Side-chain substitutions in a minibinder against a GRAM domain

The target, a GRAM domain-containing protein from Brassicaceae, has the sequence: MMKFSPSLSDAARARLAQGCKILVEGAPYRVFQREFGLLSEEKLLDSFVCYISTTSGPVTGVLYISNKRITFCSDYAIRNPSAGVPAYYKVGMELEKIRSTNSSSNVLKPSERYVHVVMQDGFEFWFMGFVSYIDAFNCLNKAR

The starting design, a 67-residue minibinder, has the sequence: MRLEDLRDRAVEIARDLTGDKKFKAHVERISENRYLVKLERRKNGKSSVLELEFDEDGNFIFMYPAQ

Computed backbone of the complex, before any changes:
């Protein structure tokens, strides 16, 4: 039985636990400010350890929710086999440019613990493997 | 740094993050220390653009949908 994703491995779970340790150690606001900067009147609401789905599998990191945007920064640099140059995966999704955020109200079923962001222009991003899914769900509703 | 290398890196990152395979790429130098790669996807008659920023050394900074 898969726990959060068909491809979620023991290594991915260890990386999620490492991300949770970073949040407990009080770094999230500083990381958000460093990696993405603050927009005018922007305030970080909360941050959540999860993974982003890619064609190469799950990539663990931290999802940041502010009053202006949802952003994601991976825990480590990703080396694509054909490129050979590692890169931290960083994605910015301005709330004003989001068409919908879809998340399940069935917070107890692991296969339904996802956040699906659809942009106005049709790009989509999937976040899963949340350590604190209920808090992320509530934070998304508050940020709207 | 060769501009085709930035384009190729941007396409690979975008393919991995979005699952879309075909992009029309345009590379711009937006400042002394920054390159911007715009990746256009056409789907269902609609054009959508991803923007990826790179530093002067060709390191990826971040990606965002532009529209």
């Amino acid at each position: 039985m898969m726990k959060f994703s068909p491809s979620l491995s023991d290594a991915a779970r260890a990386r999620l636990a490492q991300g949770c340790k970073i949040l407990v150690e009080g770094a999230p606001y500083r990381v958000f400010q460093r990696e993405f900067g603050l927009l005018s009147e922007e305030k970080l609401l909360d941050s959540f350890v999860c993974y982003i789905s890619t064609t190469s599998g799950p990539v663990t990191g931290v999802l940041y929710i502010s009053n202006k945007r949802i952003t994601f920064c991976s825990d480590y640099a990703i080396r694509n086999p054909s490129a050979g140059v590692p890169a931290y995966y960083k994605v910015g999704m301005e709330l004003e440019k989001i068409r919908s955020t879809n998340s399940s109200s069935n917070v107890l079923k692991p296969s339904e613990r996802y956040v699906h962001v659809v942009m106005q222009d049709g790009f989509e991003f999937w976040f899963m493997g949340f350590v604190s899914y209920i808090d992320a769900f509530n934070c998304l509703n508050k940020a709207r | 740094m060769r501009l085709e290398d930035l384009r190729d890196r941007a396409v690979e990152i975008a393919r991995d993050l979005t699952g879309d395979k075909k992009f029309k790429a345009h590379v711009e130098r937006i400042s002394e220390n920054r390159y911007l790669v715009k990746l256009e996807r056409r789907k269902n008659g609609k054009s959508s653009v991803l923007e990826l920023e790179f530093d002067e050394d060709g390191n990826f900074i971040f990606m965002y949908p532009a529209q």

The site on the target comprises a strand bearing Lys90, Val91 and Gly92, an aromatic patch formed by Phe123 and Phe125, and loops spanning Thr54 to Ser56 and Asn80 to Tyr89. The binder's first helix lies against these loops, its fourth strand pairs with the target strand, and its second and third strands approach Phe123. All structures and outcomes here are computed, and no affinity is measured. Each design is made from, and compared with, the working design, which is the best one up to that point.

1. Substituting Leu50 to Ala is strongly disfavored by the calculation. Leu50, on the binder's third strand, rests against target Phe123, and the variant cannot be placed reliably on the target. A methyl group is probably too short to cover the aromatic ring.

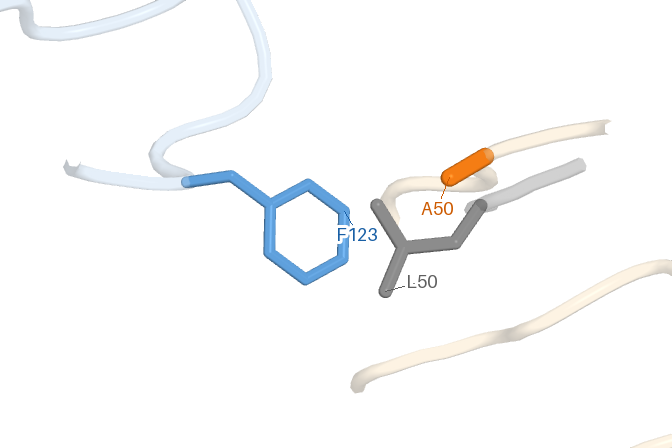
Leu50 to Ala beside target Phe123, overlaid on the earlier pose, with the old side chain gray, the new one orange and target residues blue. Here and below, any dashes link polar atoms that lie close in one sampled model; only those that persist from model to model count as bonds in the text.

2. Phe60 to Leu together with Tyr64 to Glu gives a large predicted loss. Binder Phe60, in a loop, meets target Ala87 and Tyr88, while Tyr64, on the fourth strand, covers target Gly92. No dependable complex emerges. Removing two rings may cost too much contact surface, but their shares cannot be separated here.

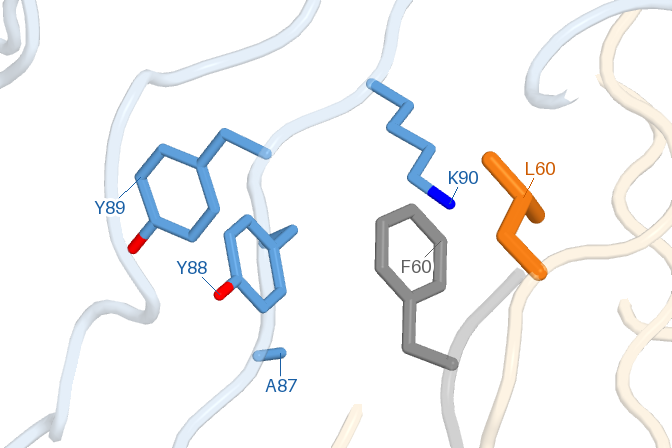
Phe60 to Leu, overlaid on the earlier pose, with target Ala87, Tyr88, Tyr89 and Lys90.

3. With Arg9 to Ser, predicted affinity decreases sharply. Arg9 extends from the binder's first helix to target Val85, and with serine the binding arrangement becomes uncertain. Lost reach is a possible cause, although this one contact hardly explains so large an effect.

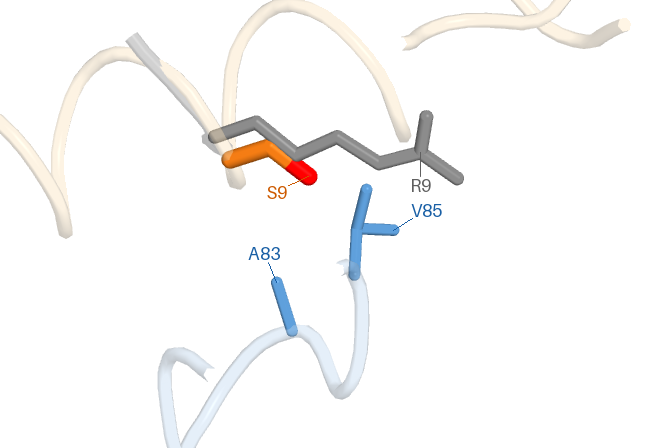
Arg9 to Ser near target Ala83 and Val85.

4. Combining Glu12 to Gln, Tyr64 to Arg and Gln67 to Asn is predicted to strengthen binding. On the helix, residue 12 trades a hydrogen bond to target Ser82 for simple contact. Arg64 covers target Gly92 as tyrosine did, and the terminal Asn67 only grazes target Asp121, against which glutamine rested. Binder Ile13 newly meets target Tyr89, which may help, but no single substitution can be credited. This becomes the working design.

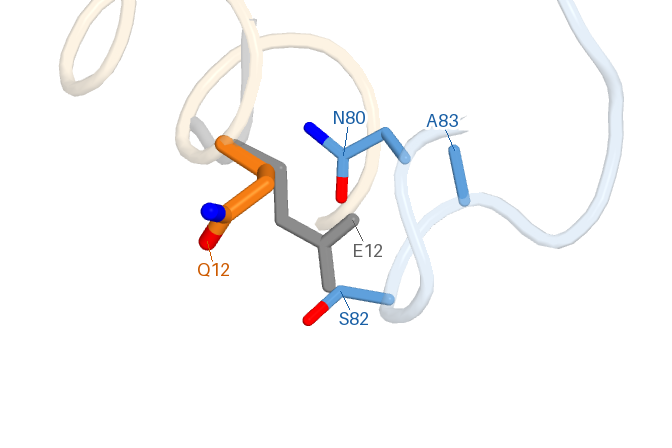
Glu12 to Gln beside target Asn80, Ser82 and Ala83.

5. The design carrying Asp16 to Ser, Val49 to Tyr and Asn67 to Trp is a much poorer predicted binder. Its position on the target is unresolved. Asp16, on the helix, had hydrogen-bonded to target Thr54, Thr55, Ser56 and Tyr89, whereas Val49 and Asn67 were peripheral. Serine is shorter and uncharged, so disruption of that network is the likeliest cause, though the two added rings may contribute.

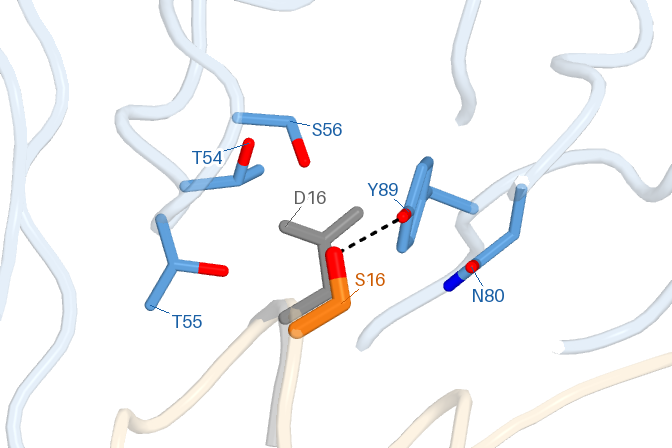
Asp16 to Ser among target Thr54, Thr55, Ser56, Asn80 and Tyr89.

6. Phe60 to Leu alone is predicted to weaken binding greatly. Leucine only skims target Ala87, on which the ring rested. The helix also loses contacts: Gln12 leaves target Ser82, and Asp16 loses its hydrogen bond to target Thr54 and its packing against Tyr89. New contacts from binder Leu17 and Phe62 do not compensate, suggesting an unfavorable shift of the whole binder.

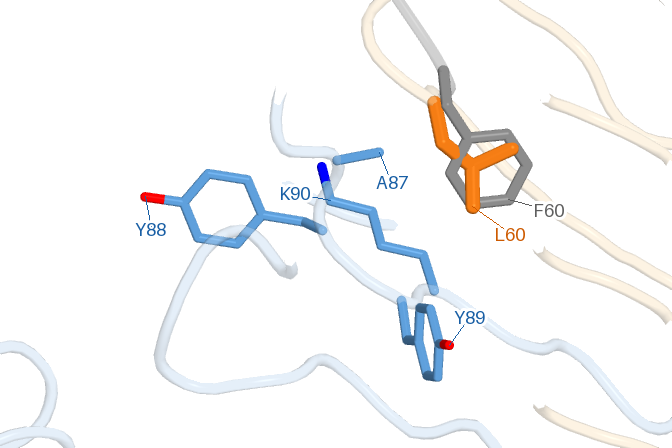
Phe60 to Leu beside target Ala87, Tyr88, Tyr89 and Lys90.

7. Predicted affinity increases with Phe62 to Leu. On the fourth strand, phenylalanine lay against target Lys90, whereas leucine also engages target Phe36 and Val91. The smaller, branched side chain apparently fits this hydrophobic recess better than a flat ring. The substitution is carried into the working design.

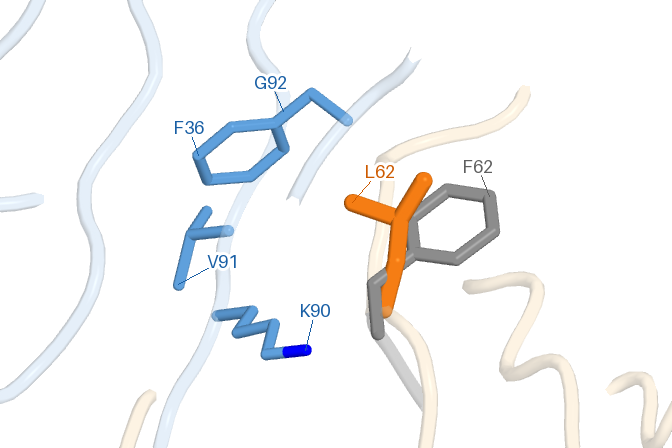
Phe62 to Leu with target Phe36, Lys90, Val91 and Gly92.

8. Phe60 to Leu, now alongside Leu62, leaves predicted affinity essentially unchanged. The ring's contacts with target Ala87 and Lys90 fade, and binder Leu62 loses Lys90, while Leu17 gains target Ile52. This time the helix keeps its hydrogen bonds. Comparison with design 6 implies that the cost of losing the ring depends on residue 62. The working design retains Phe60.

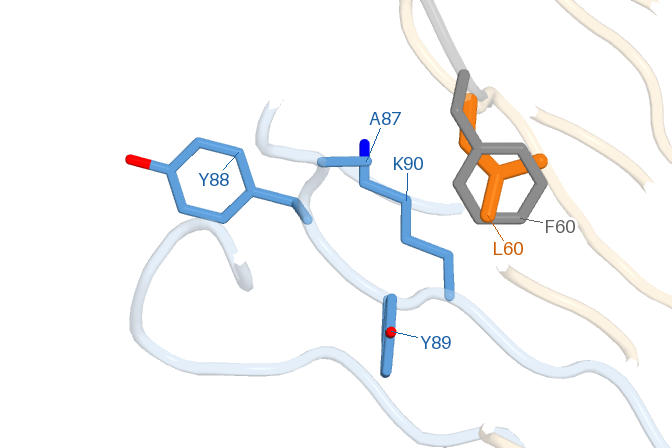
Phe60 to Leu next to target Ala87, Tyr88, Tyr89 and Lys90.

9. The calculation heavily disfavors Arg9 to Leu. Leucine might seem a natural partner for target Val85, yet no credible binding mode is found. Since serine also fares badly, arginine's length or charge may matter more than hydrophobicity, though the contacts do not show why.

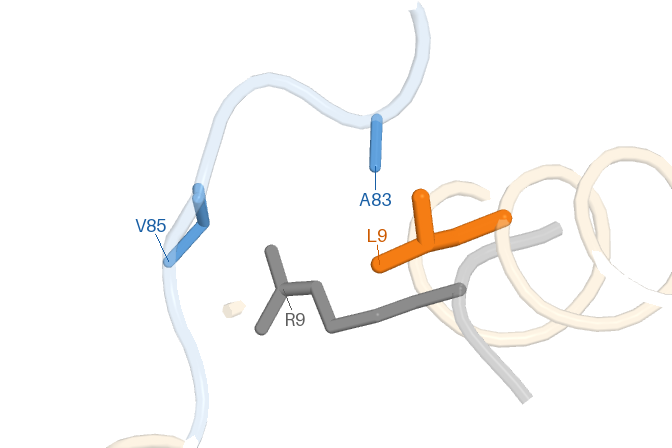
Arg9 to Leu, overlaid on the earlier pose, near target Ala83 and Val85.

10. Leu17 to Ile with Leu62 to Val is neutral in the calculation. On the helix, Ile17 keeps target Tyr89 and Val91 and adds Phe125, while Val62 preserves leucine's three partners. Binder Ile13, Thr18 and Met63 each lose a contact, which may offset the addition. Neither substitution is kept.

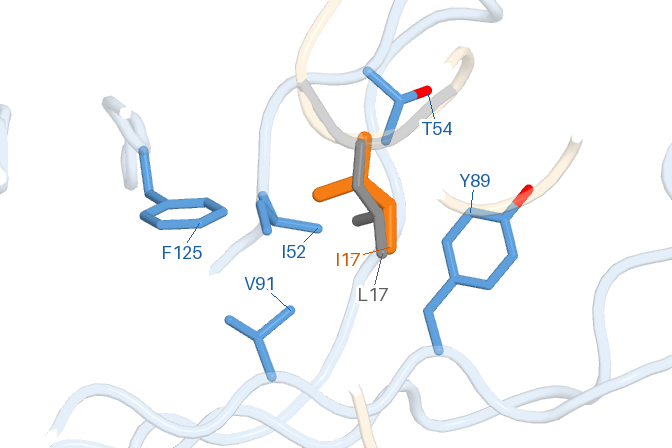
Leu17 to Ile among target Ile52, Thr54, Tyr89, Val91 and Phe125.

11. A large predicted loss follows Phe60 to Leu with Met63 to Glu. The complex is no longer well defined. Met63, on the fourth strand, had paired its backbone with target Lys90 and Gly92 and laid its side chain against Val91 and Phe125. Because Leu60 alone is tolerated in this background, the evidence points to Glu63, whose charge would be costly to bury against nonpolar residues.

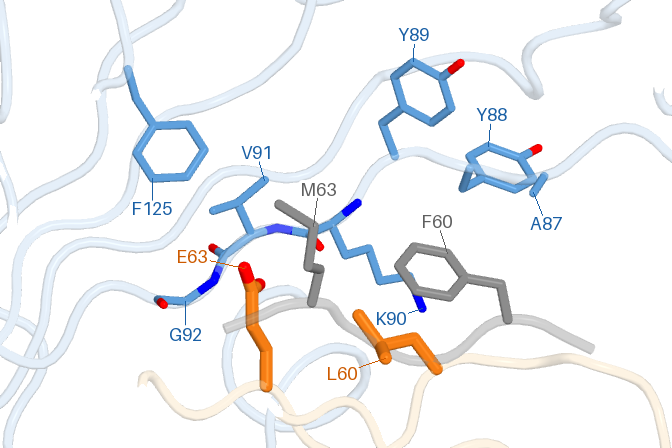
Met63 to Glu and Phe60 to Leu, overlaid on the earlier pose, with target Ala87 through Gly92 and Phe125.

12. Gln12 to Ala and Ile61 to Leu together make a better predicted binder. Ala12 keeps target Ser82, adds Ala83 and forms a backbone hydrogen bond to Asn80. Residue 61, on the fourth strand, remains at the fringe of target Lys90. A small side chain may let the helix approach the loop more closely, although its effect is not isolated. Both substitutions enter the working design.

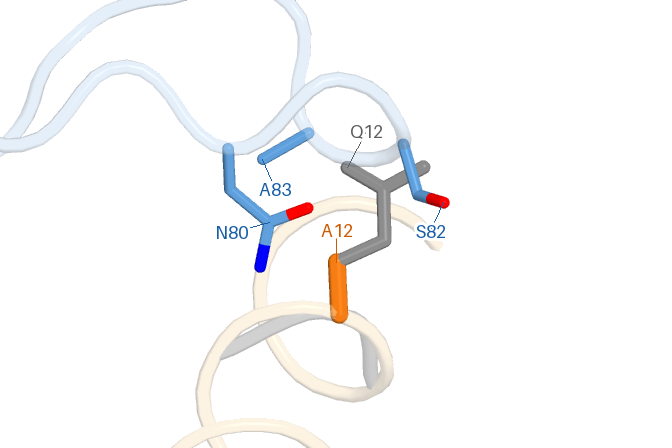
Gln12 to Ala beside target Asn80, Ser82 and Ala83.

13. Arg41 to Leu with Leu50 to Phe is predicted to weaken binding severely. Both original side chains touch target Phe123, and Arg41, on the second strand, also hydrogen-bonds to the backbone of target Asp121. The variant has no trustworthy placement. Leucine cannot supply that bond, and phenylalanine may crowd the target ring, so either could be responsible.

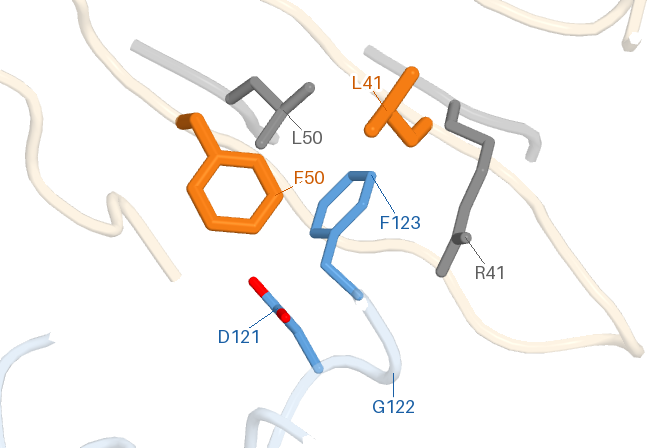
Arg41 to Leu and Leu50 to Phe, overlaid on the earlier pose, with target Asp121, Gly122 and Phe123.

14. Predicted affinity holds steady with Val49 to Trp and Arg64 to Gln. Despite its bulk, Trp49 on the third strand remains as marginal to target Asp121 and Phe123 as valine was. Gln64 still covers target Gly92, suggesting that positive charge is dispensable there. The working design is unchanged.

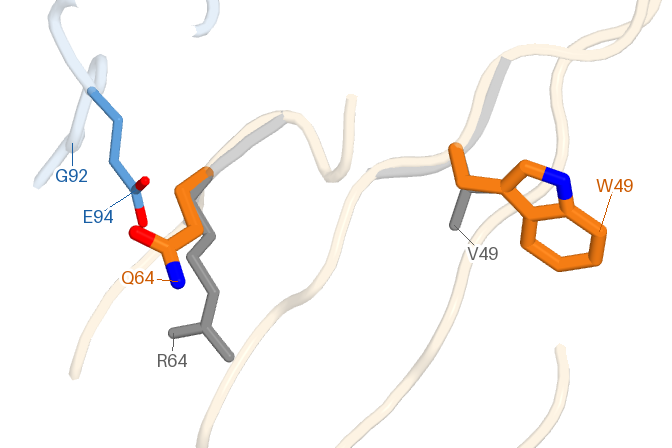
Arg64 to Gln and Val49 to Trp, with target Gly92 and Glu94.

15. Arg41 to Met combined with Leu62 to Ile markedly decreases predicted affinity. The calculation cannot settle on a complex. Methionine offers length but cannot replace arginine's hydrogen bond to target Asp121. Isoleucine might fit poorly among target Phe36, Lys90 and Val91, but the similarly branched valine is tolerated in design 10, so suspicion falls mainly on residue 41.

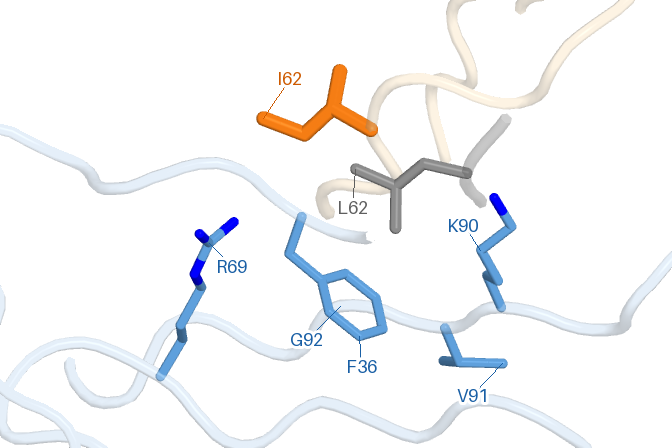
Leu62 to Ile, overlaid on the earlier pose, with target Phe36, Arg69, Lys90, Val91 and Gly92.

16. Leu50 to Ala, applied to the present working design, again produces a large predicted loss. As in design 1, shortening the side chain that meets target Phe123 leaves the binding geometry in doubt. The gains made elsewhere do not appear to replace this contact.

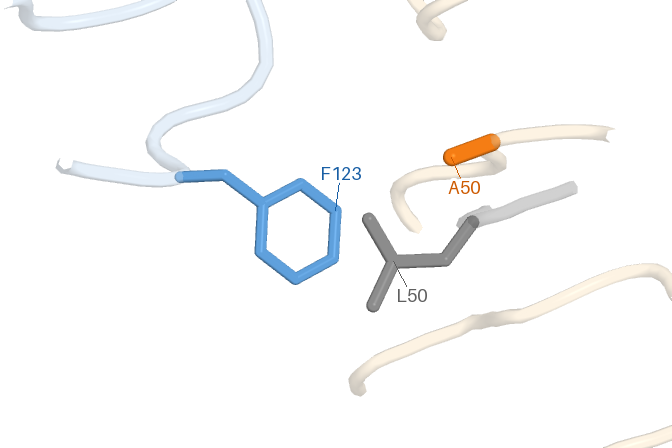
Leu50 to Ala, overlaid on the earlier pose, opposite target Phe123.

17. Leu17 to Met with Arg64 to Glu makes little difference to predicted binding. Met17 retains target Tyr89 and Val91, and Glu64 still covers target Gly92, though near the like charge of Glu94. Binder Leu61 gains a backbone hydrogen bond to target Lys90, while Ile13 loses Tyr89. These small changes may cancel, and neither substitution is adopted.

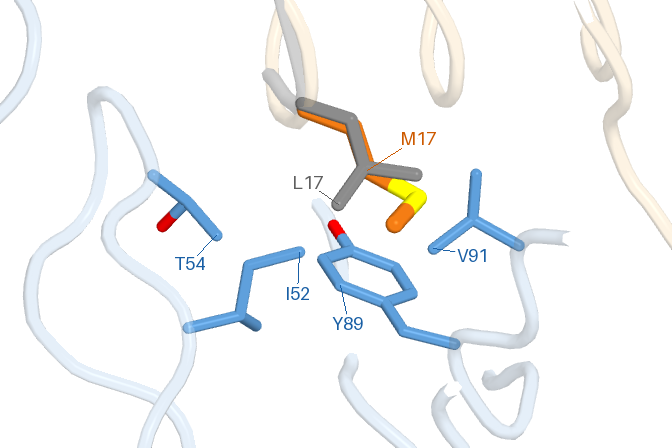
Leu17 to Met among target Ile52, Thr54, Tyr89 and Val91.

18. The pair Asp16 to Leu and Met63 to Asp is strongly disfavored by the calculation. No convincing interface is modelled. Leucine's side chain cannot hydrogen-bond to target Thr54, Thr55 or Ser56, while aspartate would put a charge against target Phe125. Each mismatches its surroundings, and their contributions remain unresolved.

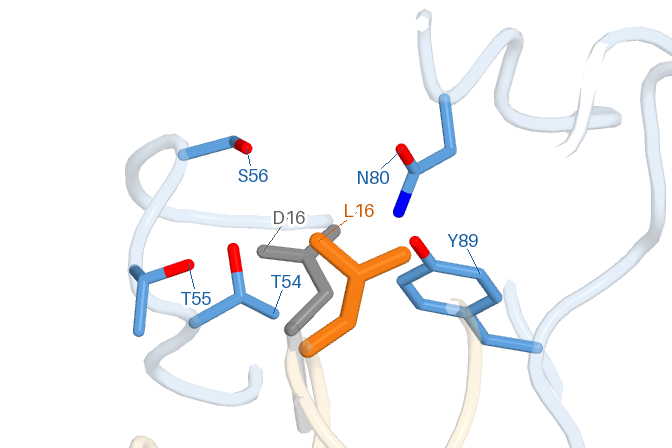
Asp16 to Leu, overlaid on the earlier pose, with target Thr54, Thr55, Ser56, Asn80 and Tyr89.

19. Leu50 to Phe, Phe60 to Met and Ala66 to Lys yield a far poorer predicted binder. Its orientation is indeterminate. Phe50, shared with design 13, may crowd target Phe123, and Met60 removes the ring beside target Ala87 and Lys90. Lys66 adds positive charge to a loop position whose backbone hydrogen-bonds to target Lys97. Any of these could contribute.

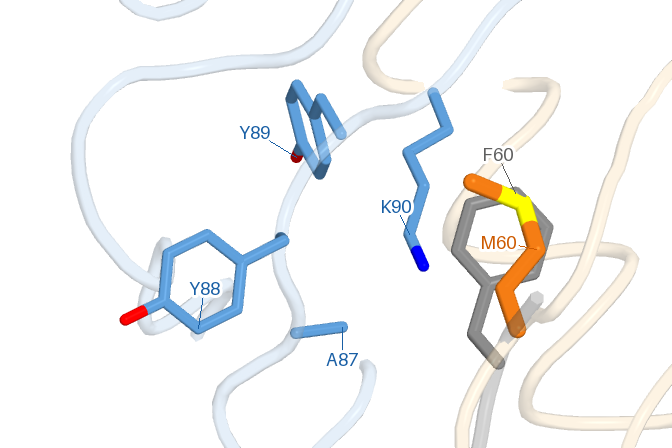
Phe60 to Met, overlaid on the earlier pose, with target Ala87, Tyr88, Tyr89 and Lys90.

Design 12 is the best overall, with a confidently modelled interface and much higher predicted affinity than the start. It carries Glu12 to Ala, Ile61 to Leu, Phe62 to Leu, Tyr64 to Arg and Gln67 to Asn.

Its sequence is: MRLEDLRDRAVAIARDLTGDKKFKAHVERISENRYLVKLERRKNGKSSVLELEFDEDGNFLLMRPAN

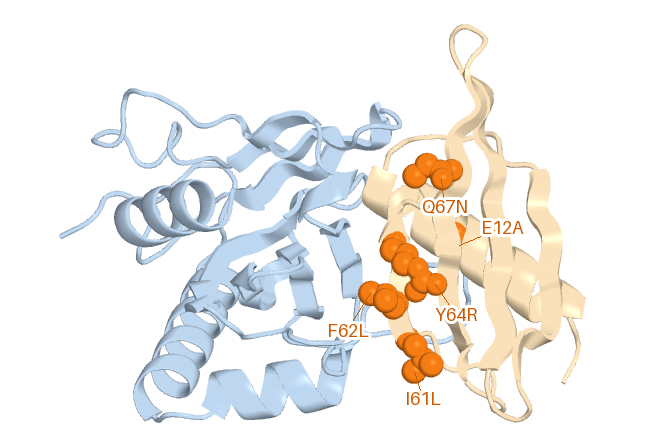
The final complex, with the target pale blue, the binder pale orange and side chains that differ from the start as orange spheres.

Against this target, the predictions favor a hydrophobic center bordered by hydrogen bonds. On the binder, this means Leu50 against target Phe123, a compact aliphatic residue such as Leu62 beside target Phe36 and Val91, and Met63 over target Phe125, with its backbone paired to the target strand. Leucine, isoleucine and methionine all appear acceptable at binder position 17, and phenylalanine is the safest choice at 60. Around this center, the predictions favor keeping Arg9 near target Val85, Asp16 at the target's Thr54 loop and Arg41 at target Asp121, with a small residue at 12. Binder positions 49 and 64 appear permissive. The substitutions to avoid are shortening Leu50 and replacing Arg9 with serine or leucine. On the less direct evidence of combined substitutions, the predictions also disfavor a ring at 50, an acid at 63, and loss of the hydrogen-bonding side chains at 16 and 41.